Interviewer: A protein surface that mixes charged side chains, exposed backbone and greasy patches is hard to match, because a binder must pay for the water it displaces. That is the problem with this rhodanese from Nitrosomonadales.

The target sequence, possibly a single domain, is: MKFATFVRRSFITTLASIAFVSASPVFAEETPSTVKSVEIIDSVKAKSLMESGVKMYDVRVANEYAESHIKGTISIPYKNNSTNTPDFDGKLDVWDVTKLPSDMAQPLIIQGNSPIGWRHYKASVLAVKAGHKKVYWLRNGIAEWKAKGFPME

The starting binder, an 85-residue minibinder, is: SRRRRRLRRYRRYRRRRQAIVNRIESGNPEAILELIQLLAEADDDNVQDDDENLIALLLQKYAGSFSPGTFSFLVFLFSFVVRFR

Co-folded model of the target and the binder:
Amino acid sequence: MKFATFVRRSFITTLASIAFVSASPVFAEETPSTVKSVEIIDSVKAKSLMESGVKMYDVRVANEYAESHIKGTISIPYKNNSTNTPDFDGKLDVWDVTKLPSDMAQPLIIQGNSPIGWRHYKASVLAVKAGHKKVYWLRNGIAEWKAKGFPME
Amino acid sequence: SRRRRRLRRYRRYRRRRQAIVNRIESGNPEAILELIQLLAEADDDNVQDDDENLIALLLQKYAGSFSPGTFSFLVFLFSFVVRFR
């Protein structure tokens, strides 16, 4: 039994009894609601962009894509080894950013499951770091797309 | 084939996860332990983007349903599983 990595509790507030305060804000974060150099879009805009020829890249695990995905998306699965924080260490992750368009000016959409999923946040950050100039992020993910009844395959 | 077997394992994982979530939300928050156990057993290729955060959110939502000792144990176990799965 490996216990050594559990001792990250120092950032938990001390106001109330340790039990209910310790579970608070650091433990259960949604992904950031803004990302530098990334335009966050909803499914209506994503659908419109795809209709105009913009490519959408699904970064969910390969089995999720194989079962069902947004119609017309291209799969680039993101293997998420790093801690789920805004300043994640991308060197720990496995994602082939070179499968995005080679033209850095070509717009693209990154897509995952939902706002609490970290793979598509991390992929969006890495796409910008790789030099892509126009990165759209469908932060609400396939969950919103399905809820709106938009095309699946 | 290998692909078909992988998809069947994924679907079983997903169905089991949803059944546990349904039990938690119908008034059985002790089933969060089962969800942590399911995460520990899961193939890395089957774990959805959301699964770690889902457990974290459920622990946060139902924190008041546990004694302080039980809650601390669940948080410890979850953190351990996330680190070493």

Designer: All structures and binding effects here are computed predictions, not measurements. The starting binder, our first running best, has no reliable pose on the target.

Interviewer: Are F to A at position 71 and V to L at position 75 expected to increase affinity?

Designer: No change is expected. In the binder's fourth helix, A71 finds no lasting partner and L75 only grazes target V26. The running best stays.

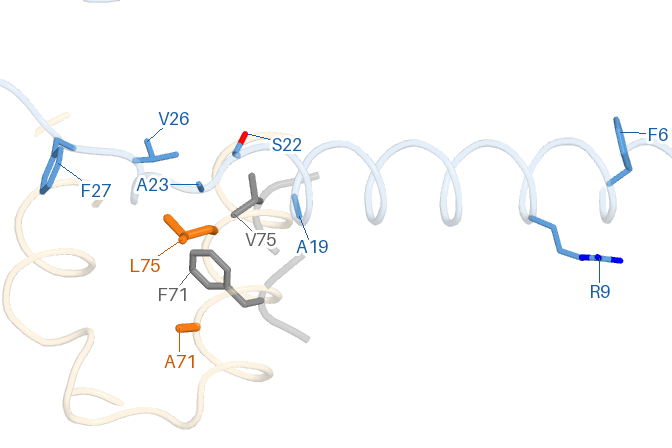
Mutations at 71 and 75 near target V26 and F27, with old side chains gray, new ones orange and target residues blue. The close-ups each come from a single predicted structure, whose polar contacts are dashed; some don't hold up in repeat predictions, and the text doesn't count them.

Interviewer: Suppose we introduce Q to I at position 60 and F to M at position 84. What happens to binding?

Designer: Probably little changes. These third- and fourth-helix mutations leave the pose unresolved.

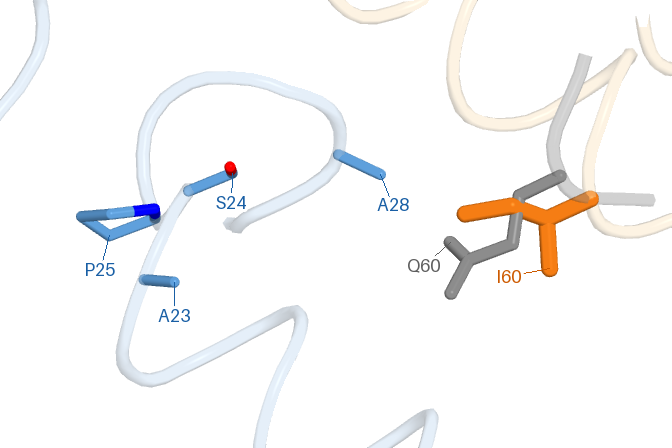
Q to I at position 60, with target S24, P25 and A28.

Interviewer: Where does the candidate with P to E at position 68 and F to Y at position 78 land?

Designer: On par with the running best, by prediction. The fourth helix becomes more polar, but no dependable pose emerges.

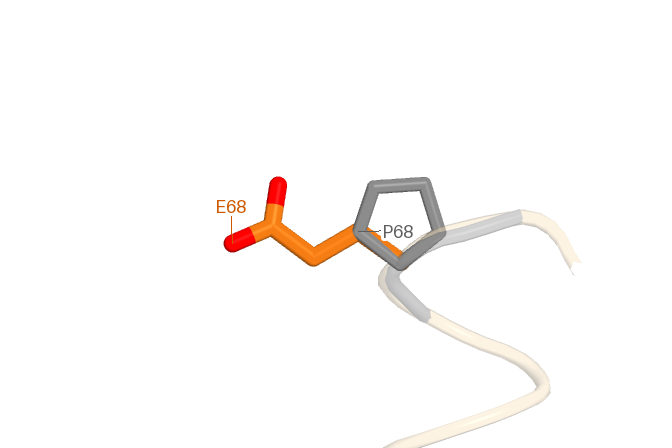
P to E at position 68, with no target residue close enough to draw.

Interviewer: Should Y to N at position 10 and F to M at position 76 raise affinity?

Designer: No, a decrease is expected. The first and fourth helices each lose an aromatic ring, though without a trustworthy pose, contacts cannot explain it.

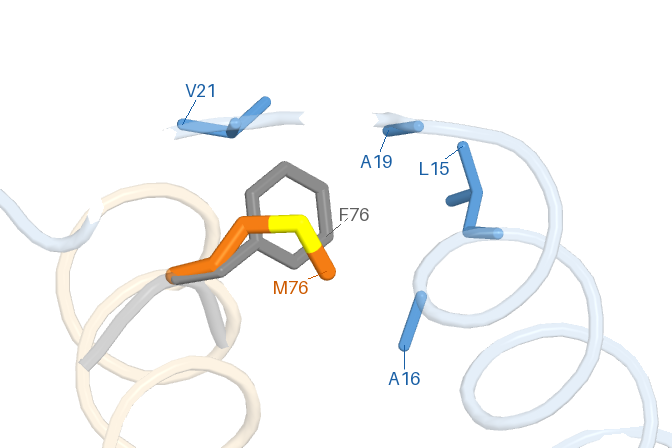
F to M at position 76, with target L15, A16 and A19.

Interviewer: Suppose we make L to H at position 7 and Q to A at position 60?

Designer: Binding would probably weaken. The placement remains uncertain, and so does the cause.

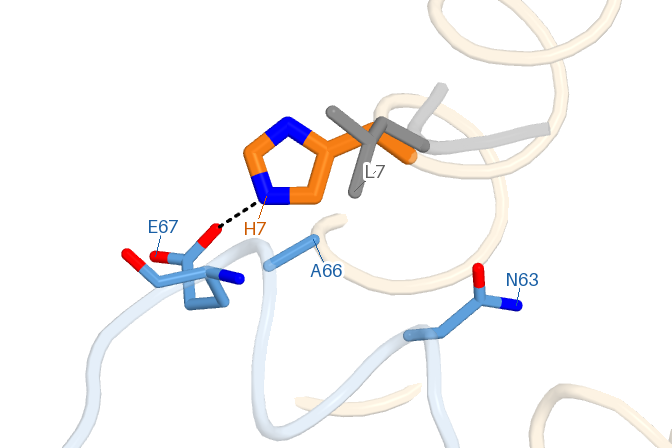
L to H at position 7, with target N63, A66 and E67.

Interviewer: Where do D to E at position 50 and Q to H at position 60 leave us?

Designer: Below the running best, the prediction says. Both lie in the third helix, again without a settled pose to interpret.

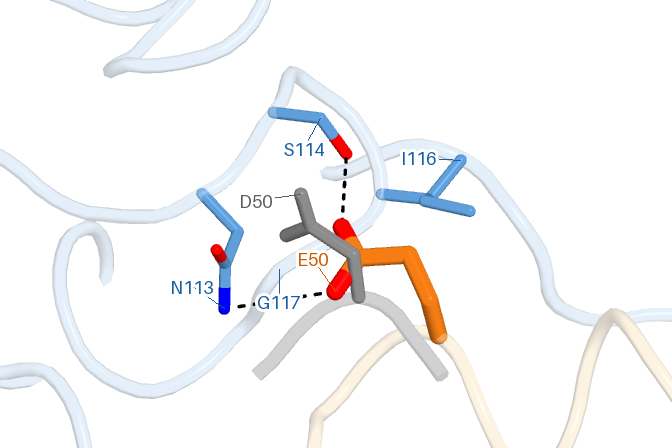
D to E at position 50, with target N113, S114, I116 and G117.

Interviewer: Is tighter binding expected from D to Q at position 45 and A to S at position 56?

Designer: No change is expected. Neither the loop's lost charge nor the third helix's added hydroxyl settles the pose, so we keep the starting sequence.

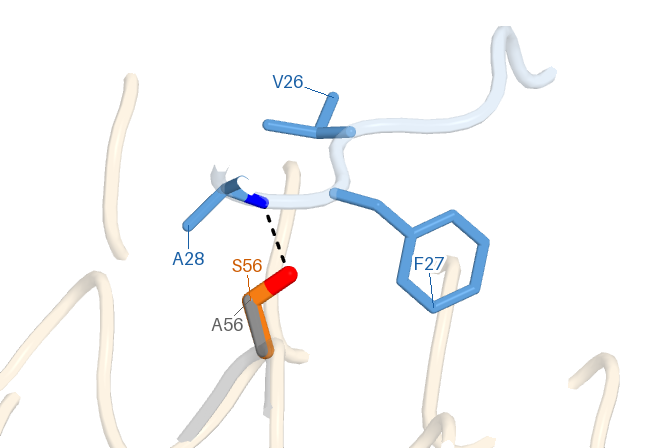
A to S at position 56, with target V26, F27 and A28.

Interviewer: Suppose we introduce D to E at position 45 and N to T at position 53?

Designer: Binding would likely improve. Where there was no reliable pose, binder T53 in the third helix now rests against target I116, and loop residue E45 brushes target V61 and N63. Threonine's methyl group plausibly suits isoleucine, though either mutation could be responsible. Both carry forward.

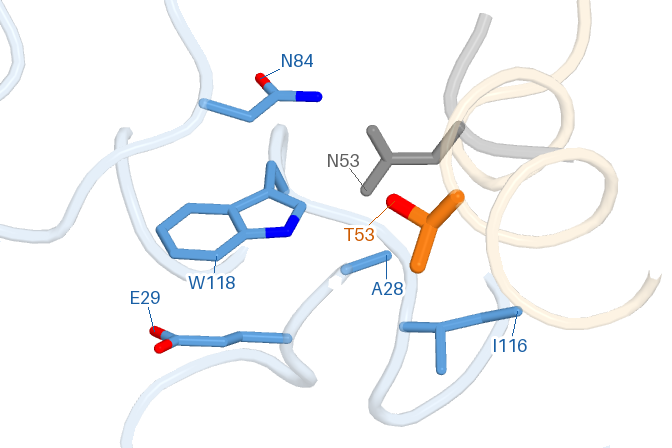
N to T at position 53, with target E29, N84 and I116.

Interviewer: Where does R to Y at position 14 with F to L at position 76 land?

Designer: On par, as modelled. The binder's first helix loses the salt bridge from R14 to target E67, while L76 meets target L15 and I18, where phenylalanine had no steady partner. Binder R11 also leans on E67, and binder Q48 hydrogen-bonds to target E64. Gains and losses may cancel, and neither mutation is kept.

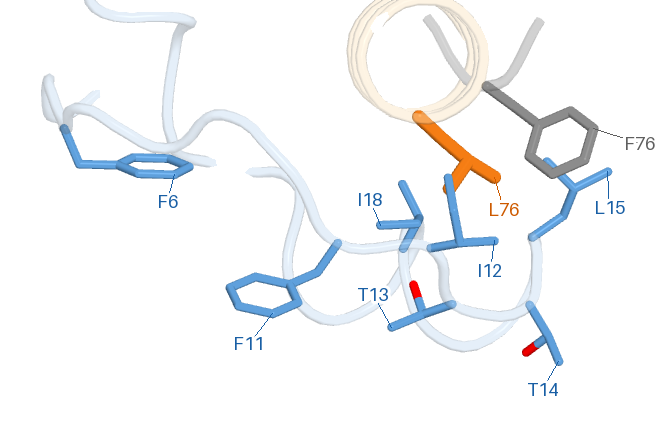
F to L at position 76, with target F11, L15 and I18.

Interviewer: Are Q to W at position 60 and F to E at position 71 expected to increase affinity?

Designer: No, a decrease is expected. Binder Q60 grazed target V26 and A28, and F71 lay against V26. Neither replacement holds a contact, the pose moves, and binder V75 also leaves V26. Uncovering that valine may be the cost, since glutamate is a poor partner for it.

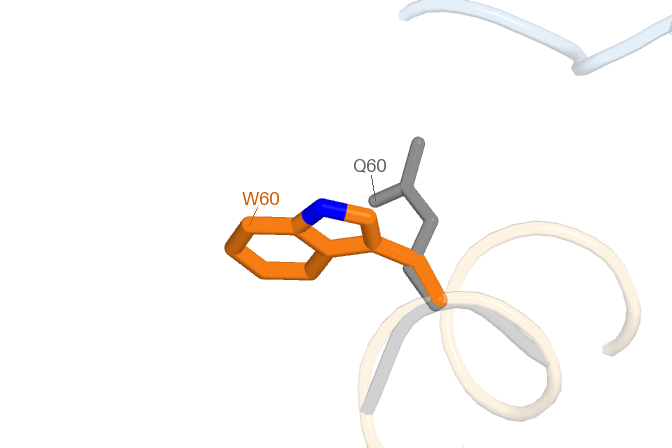
Q to W at position 60, with no target residue within drawing range.

Interviewer: Suppose we make Q to N at position 48 and Q to R at position 60?

Designer: Binding would likely improve greatly. Binder R60 forms a salt bridge with target E29, which neutral glutamine cannot do. Loop residue 48 goes from resting on target E64 to lightly touching E64, N113 and R119. As the pose shifts, binder D50 hydrogen-bonds to the target's G117 backbone and T53 meets E29, though V75 leaves V26. The gain belongs to the pair, and this becomes the running best.

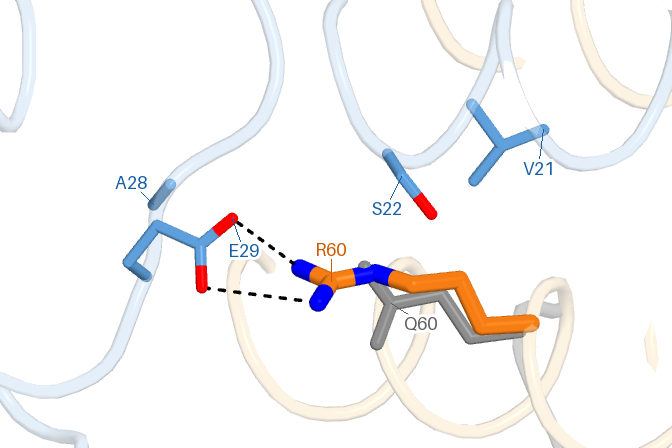
Q to R at position 60, with target A28 and E29.

Interviewer: Where does E to S at position 30 with E to Q at position 41 land?

Designer: Level with the running best, by prediction. These second-helix positions have no steady target contact before or after. Binder L7 settles against target A66, without apparent benefit, and the running best stands.

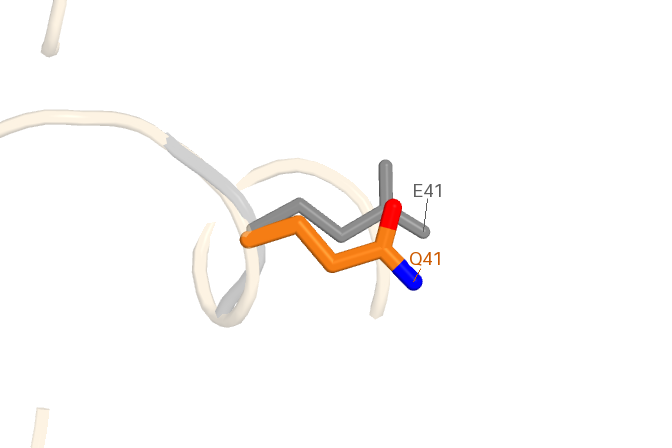
E to Q at position 41, with no target residue near enough to show.

Interviewer: Should E to N at position 45 and R to F at position 60 increase affinity?

Designer: No, a large decrease is expected. F60 has no lasting contact, so the bridge to target E29 disappears, as does binder T53's contact there. N45 turns a light touch into a backbone hydrogen bond with target N63, and binder A56 meets target A28, but evidently these do not compensate. Losing arginine is a plausible cause, though not an isolated one.

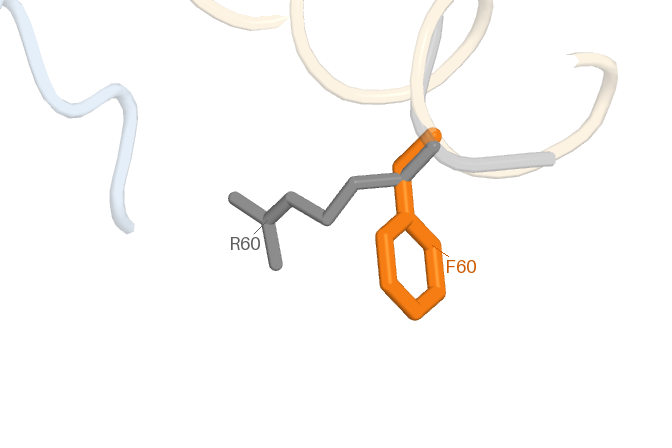
R to F at position 60, with no target residue close enough to draw.

Interviewer: Suppose we introduce L to D at position 7 and F to H at position 78?

Designer: Binding would probably weaken sharply. Binder L7 skimmed target N63 and A66, while D7 skims only N63. Position 78 loses its slight contact with target F27. The pose moves and binder T53 leaves target E29, although binder N48 gains a hydrogen bond to target E64 and binder L57 meets target I116. Such light original contacts hardly explain the drop, but the added acid may be unwelcome near the target's acidic helix.

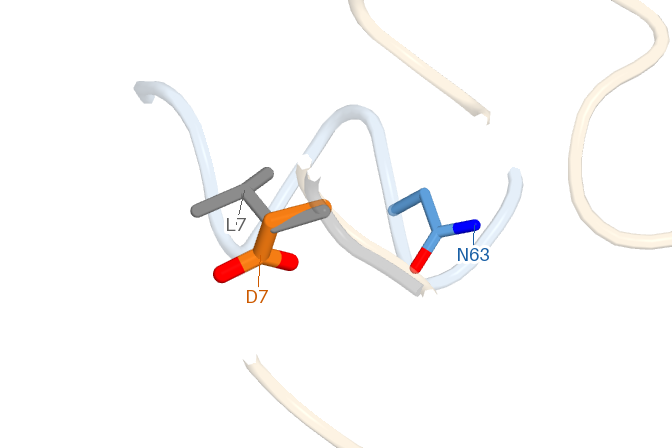
L to D at position 7, with target N63.

Interviewer: Where does L to Y at position 58 with R to L at position 83 land?

Designer: Above the running best, by prediction, so both carry forward. Neither position, in the third and fourth helices, steadily touches the target before or after, so the effect is presumably indirect. The pose shifts, bringing binder L7, L54 and A56 against target A66, I116 and V26 respectively. R60 loses its bridge to E29, so that particular pairing seems dispensable.

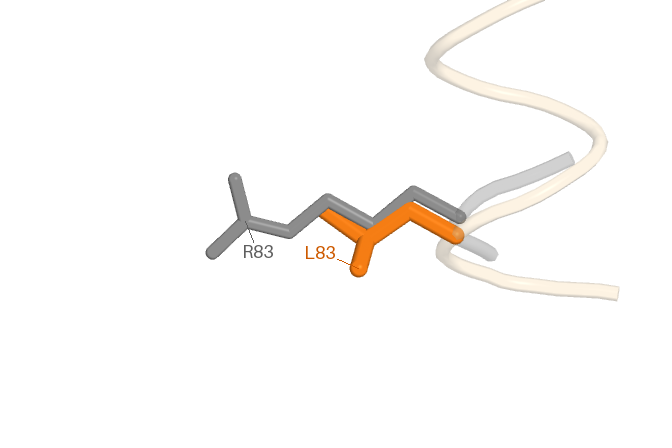
R to L at position 83, with no target residue within drawing range.

Interviewer: Are Y to W at position 10 and R to N at position 11 expected to increase affinity?

Designer: No, a decrease is expected. Binder Y10 lay across target N63, E64 and E67, and W10 still covers the first two while hydrogen-bonding to E67. But binder R11's salt bridge to E67 dwindles to a faint touch from N11, and L7 leaves A66, though binder D44 gains packing against target K79. The lost charge pairing may matter most.

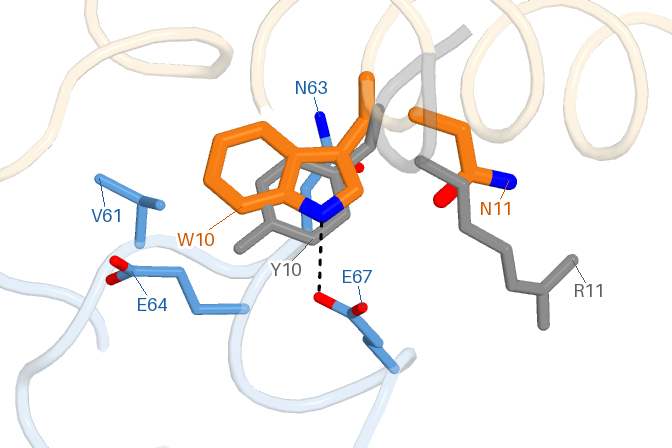
Mutations at 10 and 11, with target N63, E64 and E67.

Interviewer: Suppose we make D to I at position 44 and D to S at position 50?

Designer: Binding would probably weaken a great deal. Binder loop residue D44 paired with target K79, whereas I44 merely brushes target R119. Binder D50 lay against target N113 and I116 and hydrogen-bonded to S114 and the G117 backbone. S50 keeps only the I116 contact.

The pose shifts, binder N48 and T53 lose hydrogen bonds, and A56 slides from target V26 to F27. Binder E45 takes over K79 and D49 bonds to N113, apparently without making up for the two lost carboxylates.

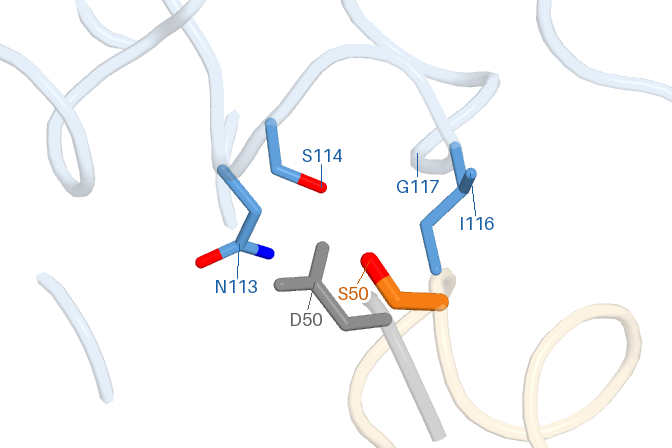
D to S at position 50, with target N113, S114, I116 and G117.

Interviewer: Which design is best overall?

Designer: The one carrying E45, N48, T53, Y58, R60 and L83. It is predicted to bind far better than the start, with a confidently modelled interface.

Its sequence is: SRRRRRLRRYRRYRRRRQAIVNRIESGNPEAILELIQLLAEADDENVNDDDETLIALYLRKYAGSFSPGTFSFLVFLFSFVVLFR

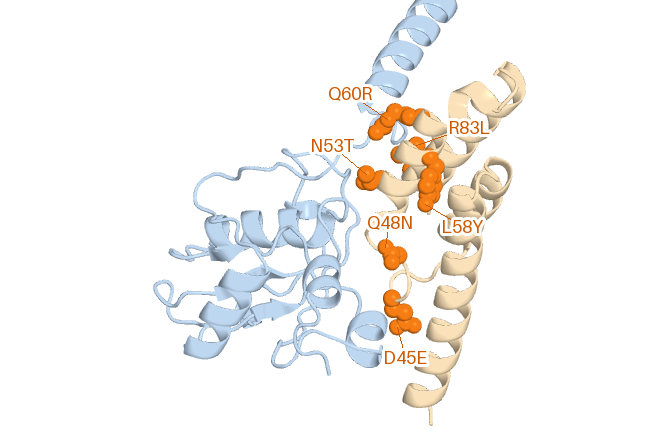
The final complex, with the target pale blue, the binder pale orange and side chains that differ from the start as orange spheres.

Interviewer: What does this target want from a binder?

Designer: The predictions favor matched charges and hydrogen bonds alongside nonpolar packing. Binder R11 and R14 pair with target E67, while aromatic Y10 and nonpolar L7 cover the same target helix. Acidic binder D44 and D49 meet target K79 and R119. Binder D50 hydrogen-bonds to target S114 and the G117 backbone, N48 bonds to N113, and T53 and L54 cover I116.

Binder A56, L59, V75, F78 and V82 offer nonpolar surface to the target's P25 and V26. Position 60 favors arginine, which in the final model hydrogen-bonds to the backbone of target V26 and A28.

The predictions argue against aromatics at binder position 60, removing the acids at 44 and 50, losing the charge at 11, and polar replacements at 7 and 78 together. Every mutation came in a pair, so each single-position preference remains an inference.